Mutating a helical minibinder against a dynein light chain

A binder that covers a protein surface takes water away from it, which suits nonpolar groups but leaves polar ones in need of new partners. The chosen site on outer arm dynein light chain 1 from Trifolieae posed both sides of this problem. Made mostly of loops, it mixed tyrosine, leucine, isoleucine and proline side chains with accessible backbone and scattered charges. Every structure and binding outcome described here came from computation, and none from experiment.

Target sequence: MSNIIGDLREKAKVRVTGTVTGGTDGSSRVQWYKSYLSTLDENNLAALSTSTAVAKAFRIPPGAIGCYIVAKFTPMSPDGRSGEPTFVISDRTIECREG

Starting binder, 69 residues: SPSKKEKKIAIIIADFIIDTANKIYKKLLKELRKRLGGKKAKRAVRILKKIYLKFRRTVIRALRKFLQQ

The two are predicted to dock like this:
Amino acid sequence: MSNIIGDLREKAKVRVTGTVTGGTDGSSRVQWYKSYLSTLDENNLAALSTSTAVAKAFRIPPGAIGCYIVAKFTPMSPDGRSGEPTFVISDRTIECREG
Amino acid sequence: SPSKKEKKIAIIIADFIIDTANKIYKKLLKELRKRLGGKKAKRAVRILKKIYLKFRRTVIRALRKFLQQ
């Protein structure tokens, strides 16, 4: 089960963790999105990042404040074969960083 | 109730509004810091940030109501 870990606040770094079937963590990809709704619907997502390695932390941009963030995890084998992507949504909206 | 296509359009519009407002906000922050010194700049920046975040929250709440009707 994949999870988003990190501080759900603008400019904080987050990443995806969890057990992955069908690939290695070093080869697998993640892409980050925002959702204006608490429900996960692929049709309601707006991209925040390009596809990156799973190990690379994602810095939450100010554009995500007030939104849920979503990670699209795509398992990849070292030979470039991909598995079915999975999505995980944050359990609360992104907060602004207080001064 | 809005169709799937109408929901996608509303999200695009709201995202554009919020993105544009963020760009304007950042330009205004630069101008306030440049034109004002010290404590006056800090106070003006705090007020501007408050206004911007309230506007942003209002747009997001309106979008959510539209999507959920």

The binder presented two helices. On the first, Asp15 formed a salt bridge with target Lys34 and a hydrogen bond with target Tyr36, a residue also flanked by binder Ile11, Ile18, Ile60 and Leu63. On the second, Lys49, Arg56 and Arg64 hydrogen-bonded to target backbone. Each round mutated the baseline, the best design so far, and was judged against it.

In round 1, A14V/Q68Y left predicted affinity about the same. Binder position 14 made no lasting contact as either alanine or valine. The binder's new Tyr68 reached target Leu37 and hydrogen-bonded to the backbone of target Ser38, where glutamine had been unengaged, but these additions brought no evident benefit. The starting design remained the baseline.

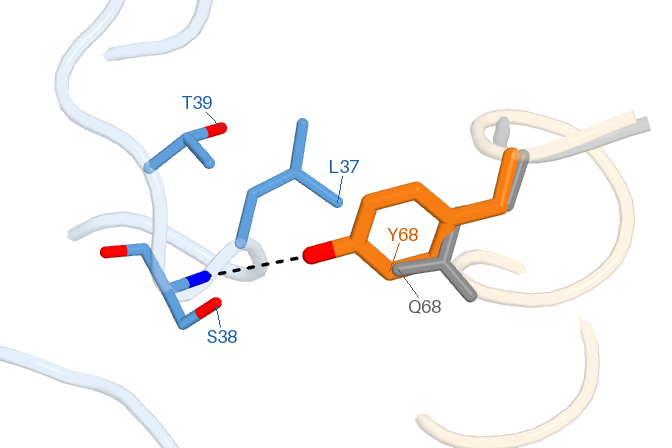
Q68Y near target Leu37, Ser38 and Thr39, with the old side chain gray, the new one orange and target residues blue. Throughout, dashed lines are the polar contacts of just the one model drawn; a bond that most other predictions lack is treated as absent in the text.

Round 2, A14P/R64Q, sharply decreased predicted affinity. The variant could not be placed reliably on the target, so any explanation rested on the old contacts. Proline lacks a backbone amide hydrogen and may have disrupted the first helix. Glutamine, shorter and uncharged, may have failed to replace the bonds from Arg64 to the backbone of target Tyr36 and Gly66.

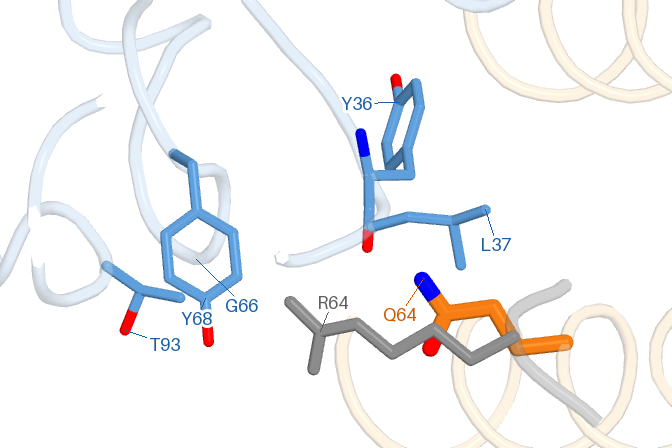
R64Q, with the variant laid onto the earlier design's pose, near target Tyr36, Leu37 and Gly66.

With R56F/I60D in round 3, predicted affinity fell steeply, and the binding geometry was uncertain. Arg56 had hydrogen-bonded to the backbone of target Gly63 and Ile65, which a phenylalanine side chain cannot do. Ile60 had rested against target Tyr36 and Gly66, where aspartate would probably pay heavily for shedding its water. Either mutation could have caused the loss.

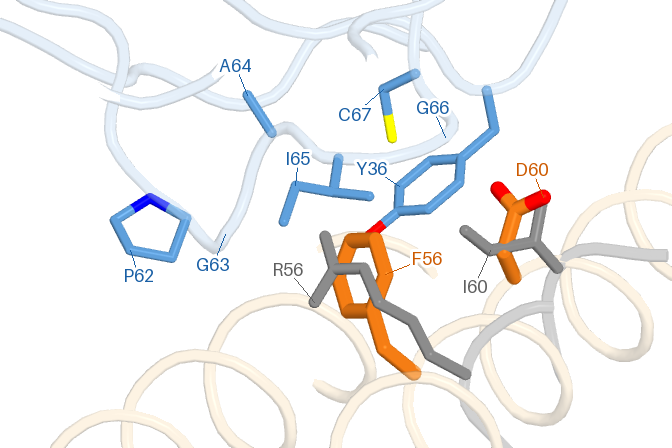
R56F/I60D near target Tyr36, Gly63, Ile65 and Gly66.

Round 4 tested K8S/R56W, and predicted affinity decreased. No dependable complex emerged. Serine may have been too short to keep the contact between Lys8 and target Asn43, while tryptophan's rigid ring and single donor may have matched the target backbone poorly.

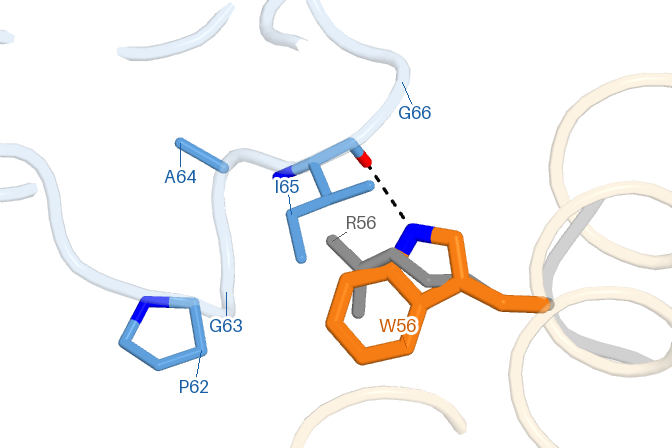
R56W beside the target stretch from Pro62 to Gly66.

K49I/R56E, in round 5, lowered predicted affinity and left the binder's placement unresolved. Arg56 had lain near the like charge of target Lys34, so glutamate might have seemed attractive. A carboxylate, however, cannot donate hydrogen bonds to backbone carbonyls. Nor could isoleucine reproduce the bond from Lys49 to the backbone of target Arg97.

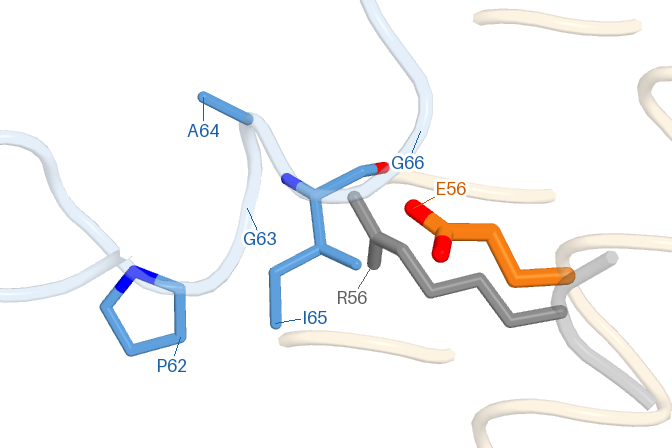
R56E with target Pro62, Gly63, Ala64, Ile65 and Gly66.

Predicted affinity decreased with R56W/L67I in round 6, again without a trustworthy structure. Leu67 had touched target Leu37, and isoleucine kept its nonpolar character while changing its branching. Two losses with different partner mutations pointed toward Trp56 as a liability, although it was never tested alone.

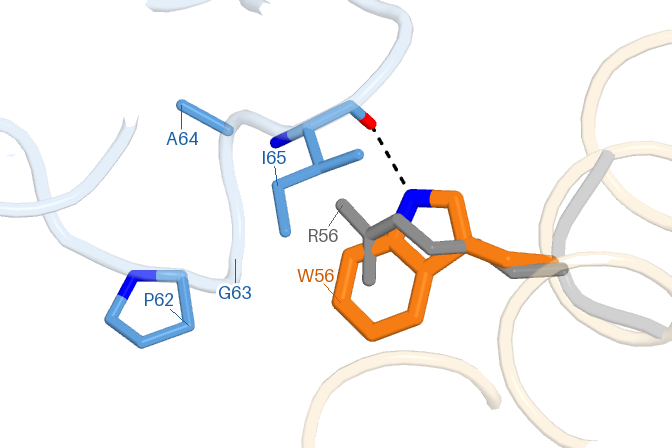
R56W next to target Pro62, Gly63, Ala64 and Ile65.

In round 7, R56Y/L63A held predicted affinity roughly level. Tyr56 preserved the backbone hydrogen bonds to target Gly63 and Ile65 and added one to target Pro62. This suggested that a well-placed donor mattered more at position 56 than positive charge. Ala63 still touched target Tyr36, now joined by binder Ala14 and Leu67, but Asp15 lost its hydrogen bond to that residue and Ile60 left target Gly66. Gains and losses may have canceled, and the baseline was kept.

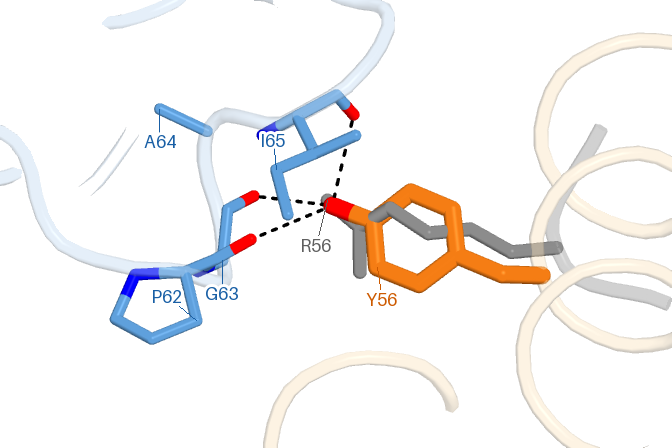
R56Y alongside target Pro62, Gly63, Ala64 and Ile65.

Round 8 introduced D15Y/K49E, with a large decrease in predicted affinity. The model found no convincing placement. Tyrosine removed the charge that had paired Asp15 with target Lys34 and added considerable bulk. Glutamate at position 49 gave up the donor to target Arg97 and may have been repelled by target Glu10.

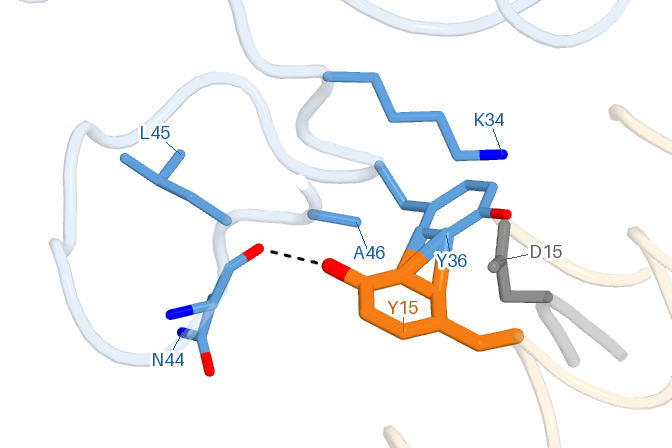
D15Y near target Lys34, Tyr36 and Asn44.

For D15L/R56F in round 9, predicted affinity dropped greatly. The resulting complex was too uncertain to interpret, but neither new side chain could form hydrogen bonds. Asp15 and Arg56 had both done so, and covering their target partners with hydrocarbon would plausibly have left those groups unsatisfied.

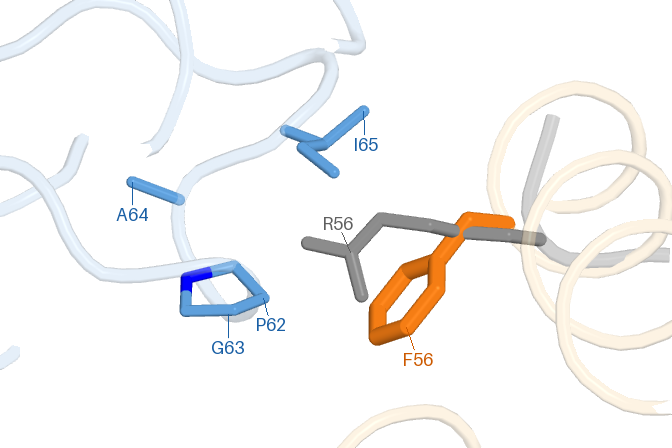
R56F against the target segment from Pro62 to Ile65.

Round 10, N22W/L67A, greatly increased predicted affinity. Asn22 had made no persistent contact, whereas Trp22 lay against target Pro62, a favorable kind of pairing between an aromatic face and a proline ring. Ala67 kept the contact with target Leu37 despite its smaller size, and binder Ile11 now reached that leucine too. The tryptophan may have extended the interface while the alanine allowed a closer fit, but their shares could not be separated. Both entered the baseline.

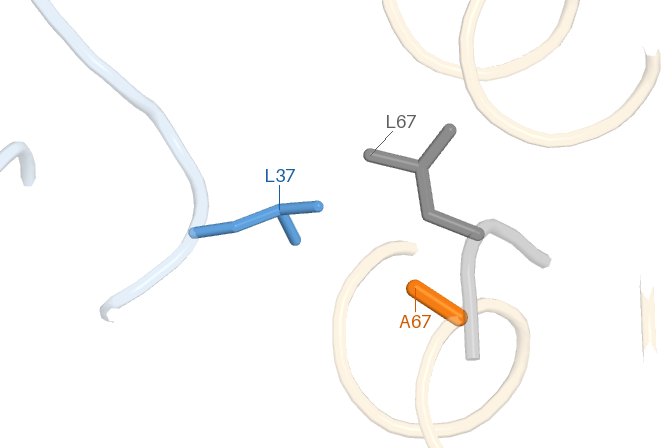
L67A facing target Leu37.

W22Y/R64Y decreased predicted affinity in round 11. The smaller ring of Tyr22 only grazed target Pro62. Tyr64 brushed target Leu37 and Ser38 without replacing arginine's bonds to the backbone of target Tyr36 and Gly66. Each mutation had thus traded a defined interaction for a marginal one.

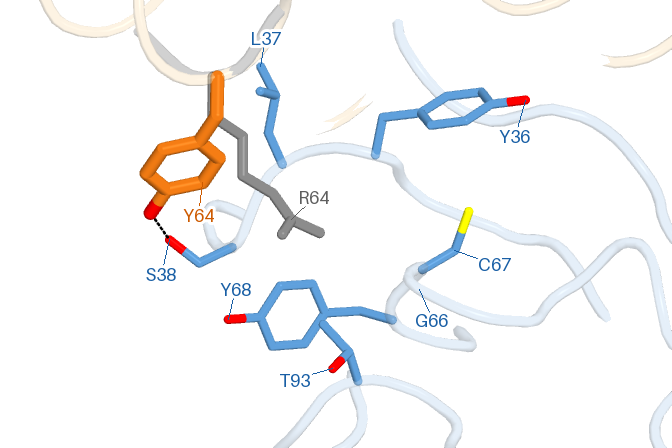
R64Y among target Tyr36, Leu37, Ser38 and Gly66.

In round 12, K49R/R57F increased predicted affinity. Lys49 had by then made only faint contact with target Arg97 and Gly99. Arginine, with its broader array of donors, bonded to the Arg97 backbone and formed a salt bridge with target Glu10. Phe57 settled against target Ile65 and Gly66, where Arg57 had found no steady partner; glycine's lack of a side chain can let a flat ring approach closely. Binder Arg56 also gained packing against target Gly63. This variant became the baseline.

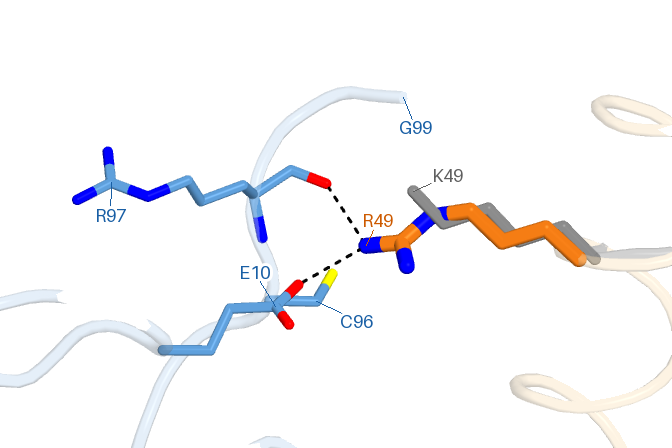
K49R with target Glu10, Cys96, Arg97 and Gly99.

Round 13 brought K5A/D15T and a decrease in predicted affinity. Position 5 stayed clear of the target before and after. Thr15 lost the salt bridge to target Lys34 and scarcely met target Tyr36, making it the likelier cause. Binder Arg56 also lost its packing on target Gly63, and new contacts from binder Gln68 to target Leu37 and Ser38 did not compensate.

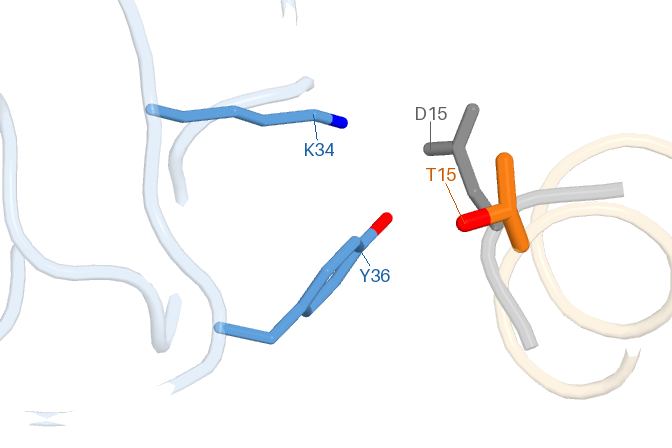
D15T beside target Lys34 and Tyr36.

Predicted affinity declined with D15T/Q68L in round 14. Leu68 gave up only glutamine's slight touch on target Ser38. Thr15 again lacked aspartate's salt bridge and hydrogen bond, and the repetition strengthened the inference that position 15 needed its carboxylate.

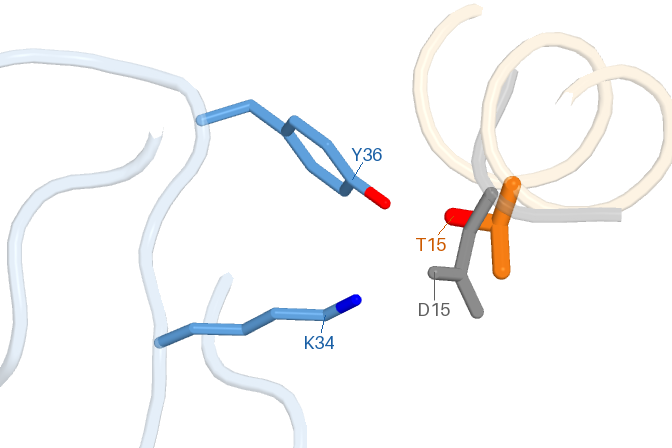
D15T and the target residues Lys34 and Tyr36.

D15T/A67L, in round 15, produced a large decrease in predicted affinity. Thr15 did hydrogen-bond to target Tyr36 this time, though the salt bridge was still absent. The restored Leu67 touched target Leu37, as did binder Arg64 and Gln68, but binder Ile11 lost that contact and Leu53 lost target Ile65. Because the drop exceeded those of the other D15T variants, the extra bulk at position 67 probably contributed, perhaps by shifting the helices.

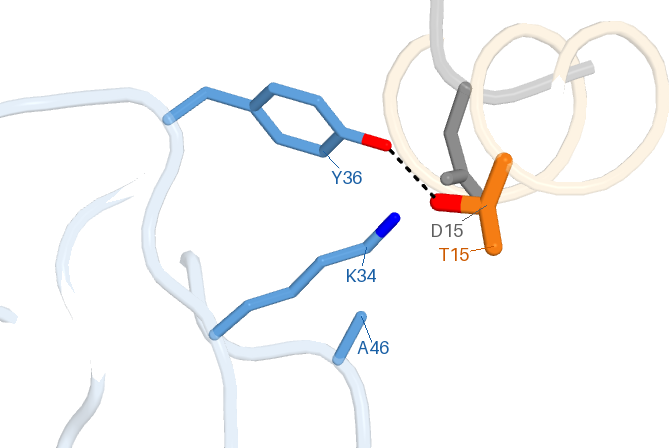
D15T near target Lys34, Tyr36 and Ala46.

Round 16, L53K/R56H, reduced predicted affinity. Lys53 gained a salt bridge with target Glu10 and still touched target Cys96, but gave up leucine's packing on target Ile65. The shorter His56 retained its bond to the Ile65 backbone while losing target Gly63, and binder Arg49 no longer bonded to target Arg97. The new ion pair apparently could not repay these losses.

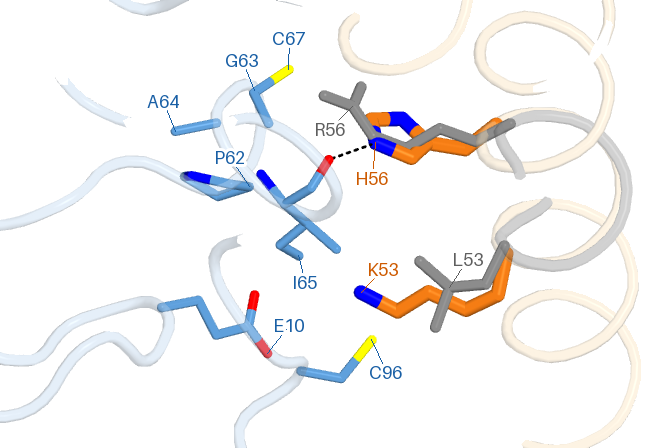
L53K/R56H with target Glu10, Gly63, Ile65 and Cys96.

In round 17, R64Y/A67Y markedly decreased predicted affinity. Tyr64 once more forfeited arginine's backbone hydrogen bonds for a glancing contact with target Leu37. Tyr67 touched that same leucine, as alanine already had. The fall was deeper than with R64Y in round 11, consistent with a cost for bulk at position 67, although the baselines and partner mutations differed.

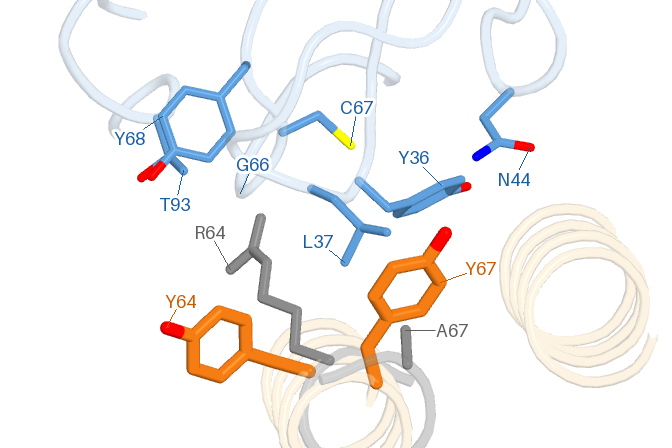
R64Y/A67Y near target Tyr36, Leu37, Gly66 and Cys67.

R49K/Q68Y left predicted affinity essentially unchanged in round 18. Lys49 made only weak contact with target Glu10 and Arg97, while binder Tyr68 packed against target Leu37 and hydrogen-bonded to target Ser38. The effects might have offset each other, but Q68Y had brought no evident gain in round 1, so Arg49 may have contributed little. Neither mutation was adopted.

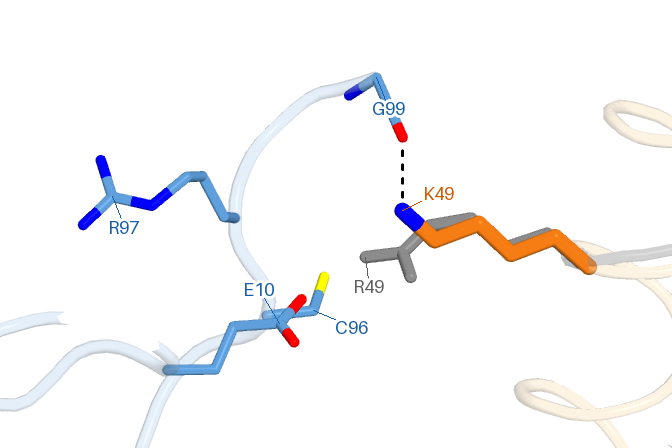
R49K near target Glu10, Cys96, Arg97 and Gly99.

In round 19, R49F/Q68M made no appreciable difference to predicted affinity, and the baseline stood. Phe49 lost both the salt bridge and the backbone bond and merely skimmed target Ile65 and Cys96. Met68 made no stable contact, so it offered no visible compensation. This tolerance suggested that Phe57 had supplied most of the gain in round 12, and that the losses in rounds 5 and 8 owed more to positions 56 and 15 than to 49.

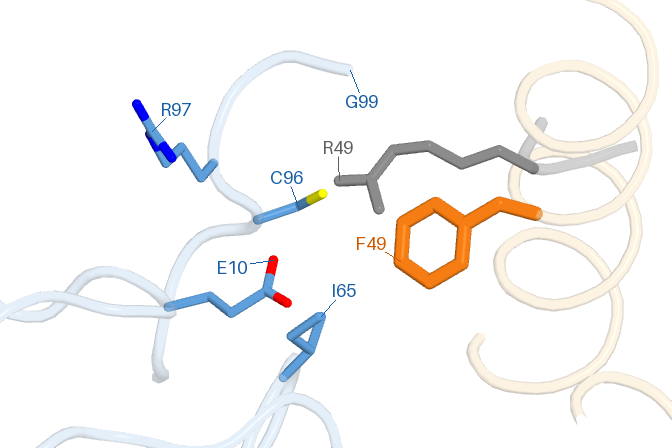
R49F with target Glu10, Ile65, Cys96 and Arg97.

The best design overall was that of round 12, carrying N22W/K49R/R57F/L67A. Its interface was modelled with confidence, and its predicted affinity was far above that of the starting binder.

Final sequence: SPSKKEKKIAIIIADFIIDTAWKIYKKLLKELRKRLGGKKAKRAVRILRKIYLKFRFTVIRALRKFAQQ

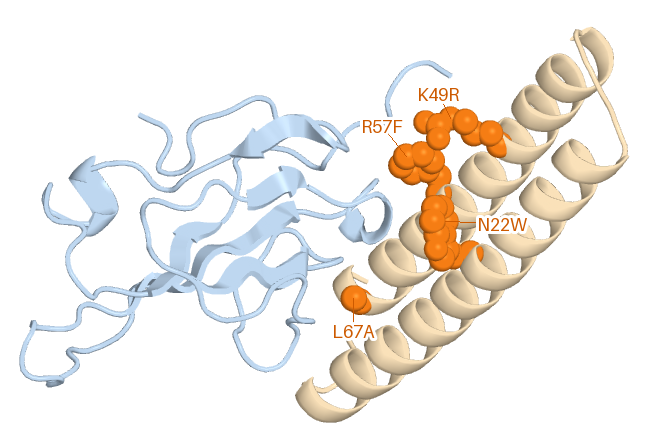
The final complex, with the target pale blue, the binder pale orange and the side chains that differ from the start shown as orange spheres.

The predictions favored a binder that kept its polar anchors while covering more of the target's nonpolar surface, with the caveat that mutations were always tested in pairs. The anchors were Asp15 for target Lys34 and Tyr36, Arg64 for the backbone of target Tyr36 and Gly66, and a long donor at position 56 for the backbone of target Gly63 and Ile65. Arginine served there, and tyrosine appeared tolerable. Around them, the favored designs kept Ile11, Ile18 and Ile60 against target Tyr36 and Leu53 against target Ile65 and Cys96. They added Trp22 on target Pro62, Phe57 on target Ile65 and Gly66, and a small residue at position 67 facing target Leu37. Positions 49 and 68 seemed permissive. The predictions argued against removing the charge at 15, shortening or dropping the donors at 56 and 64, placing charges at 53 or 60, adding bulk at 67, and putting proline within the first helix.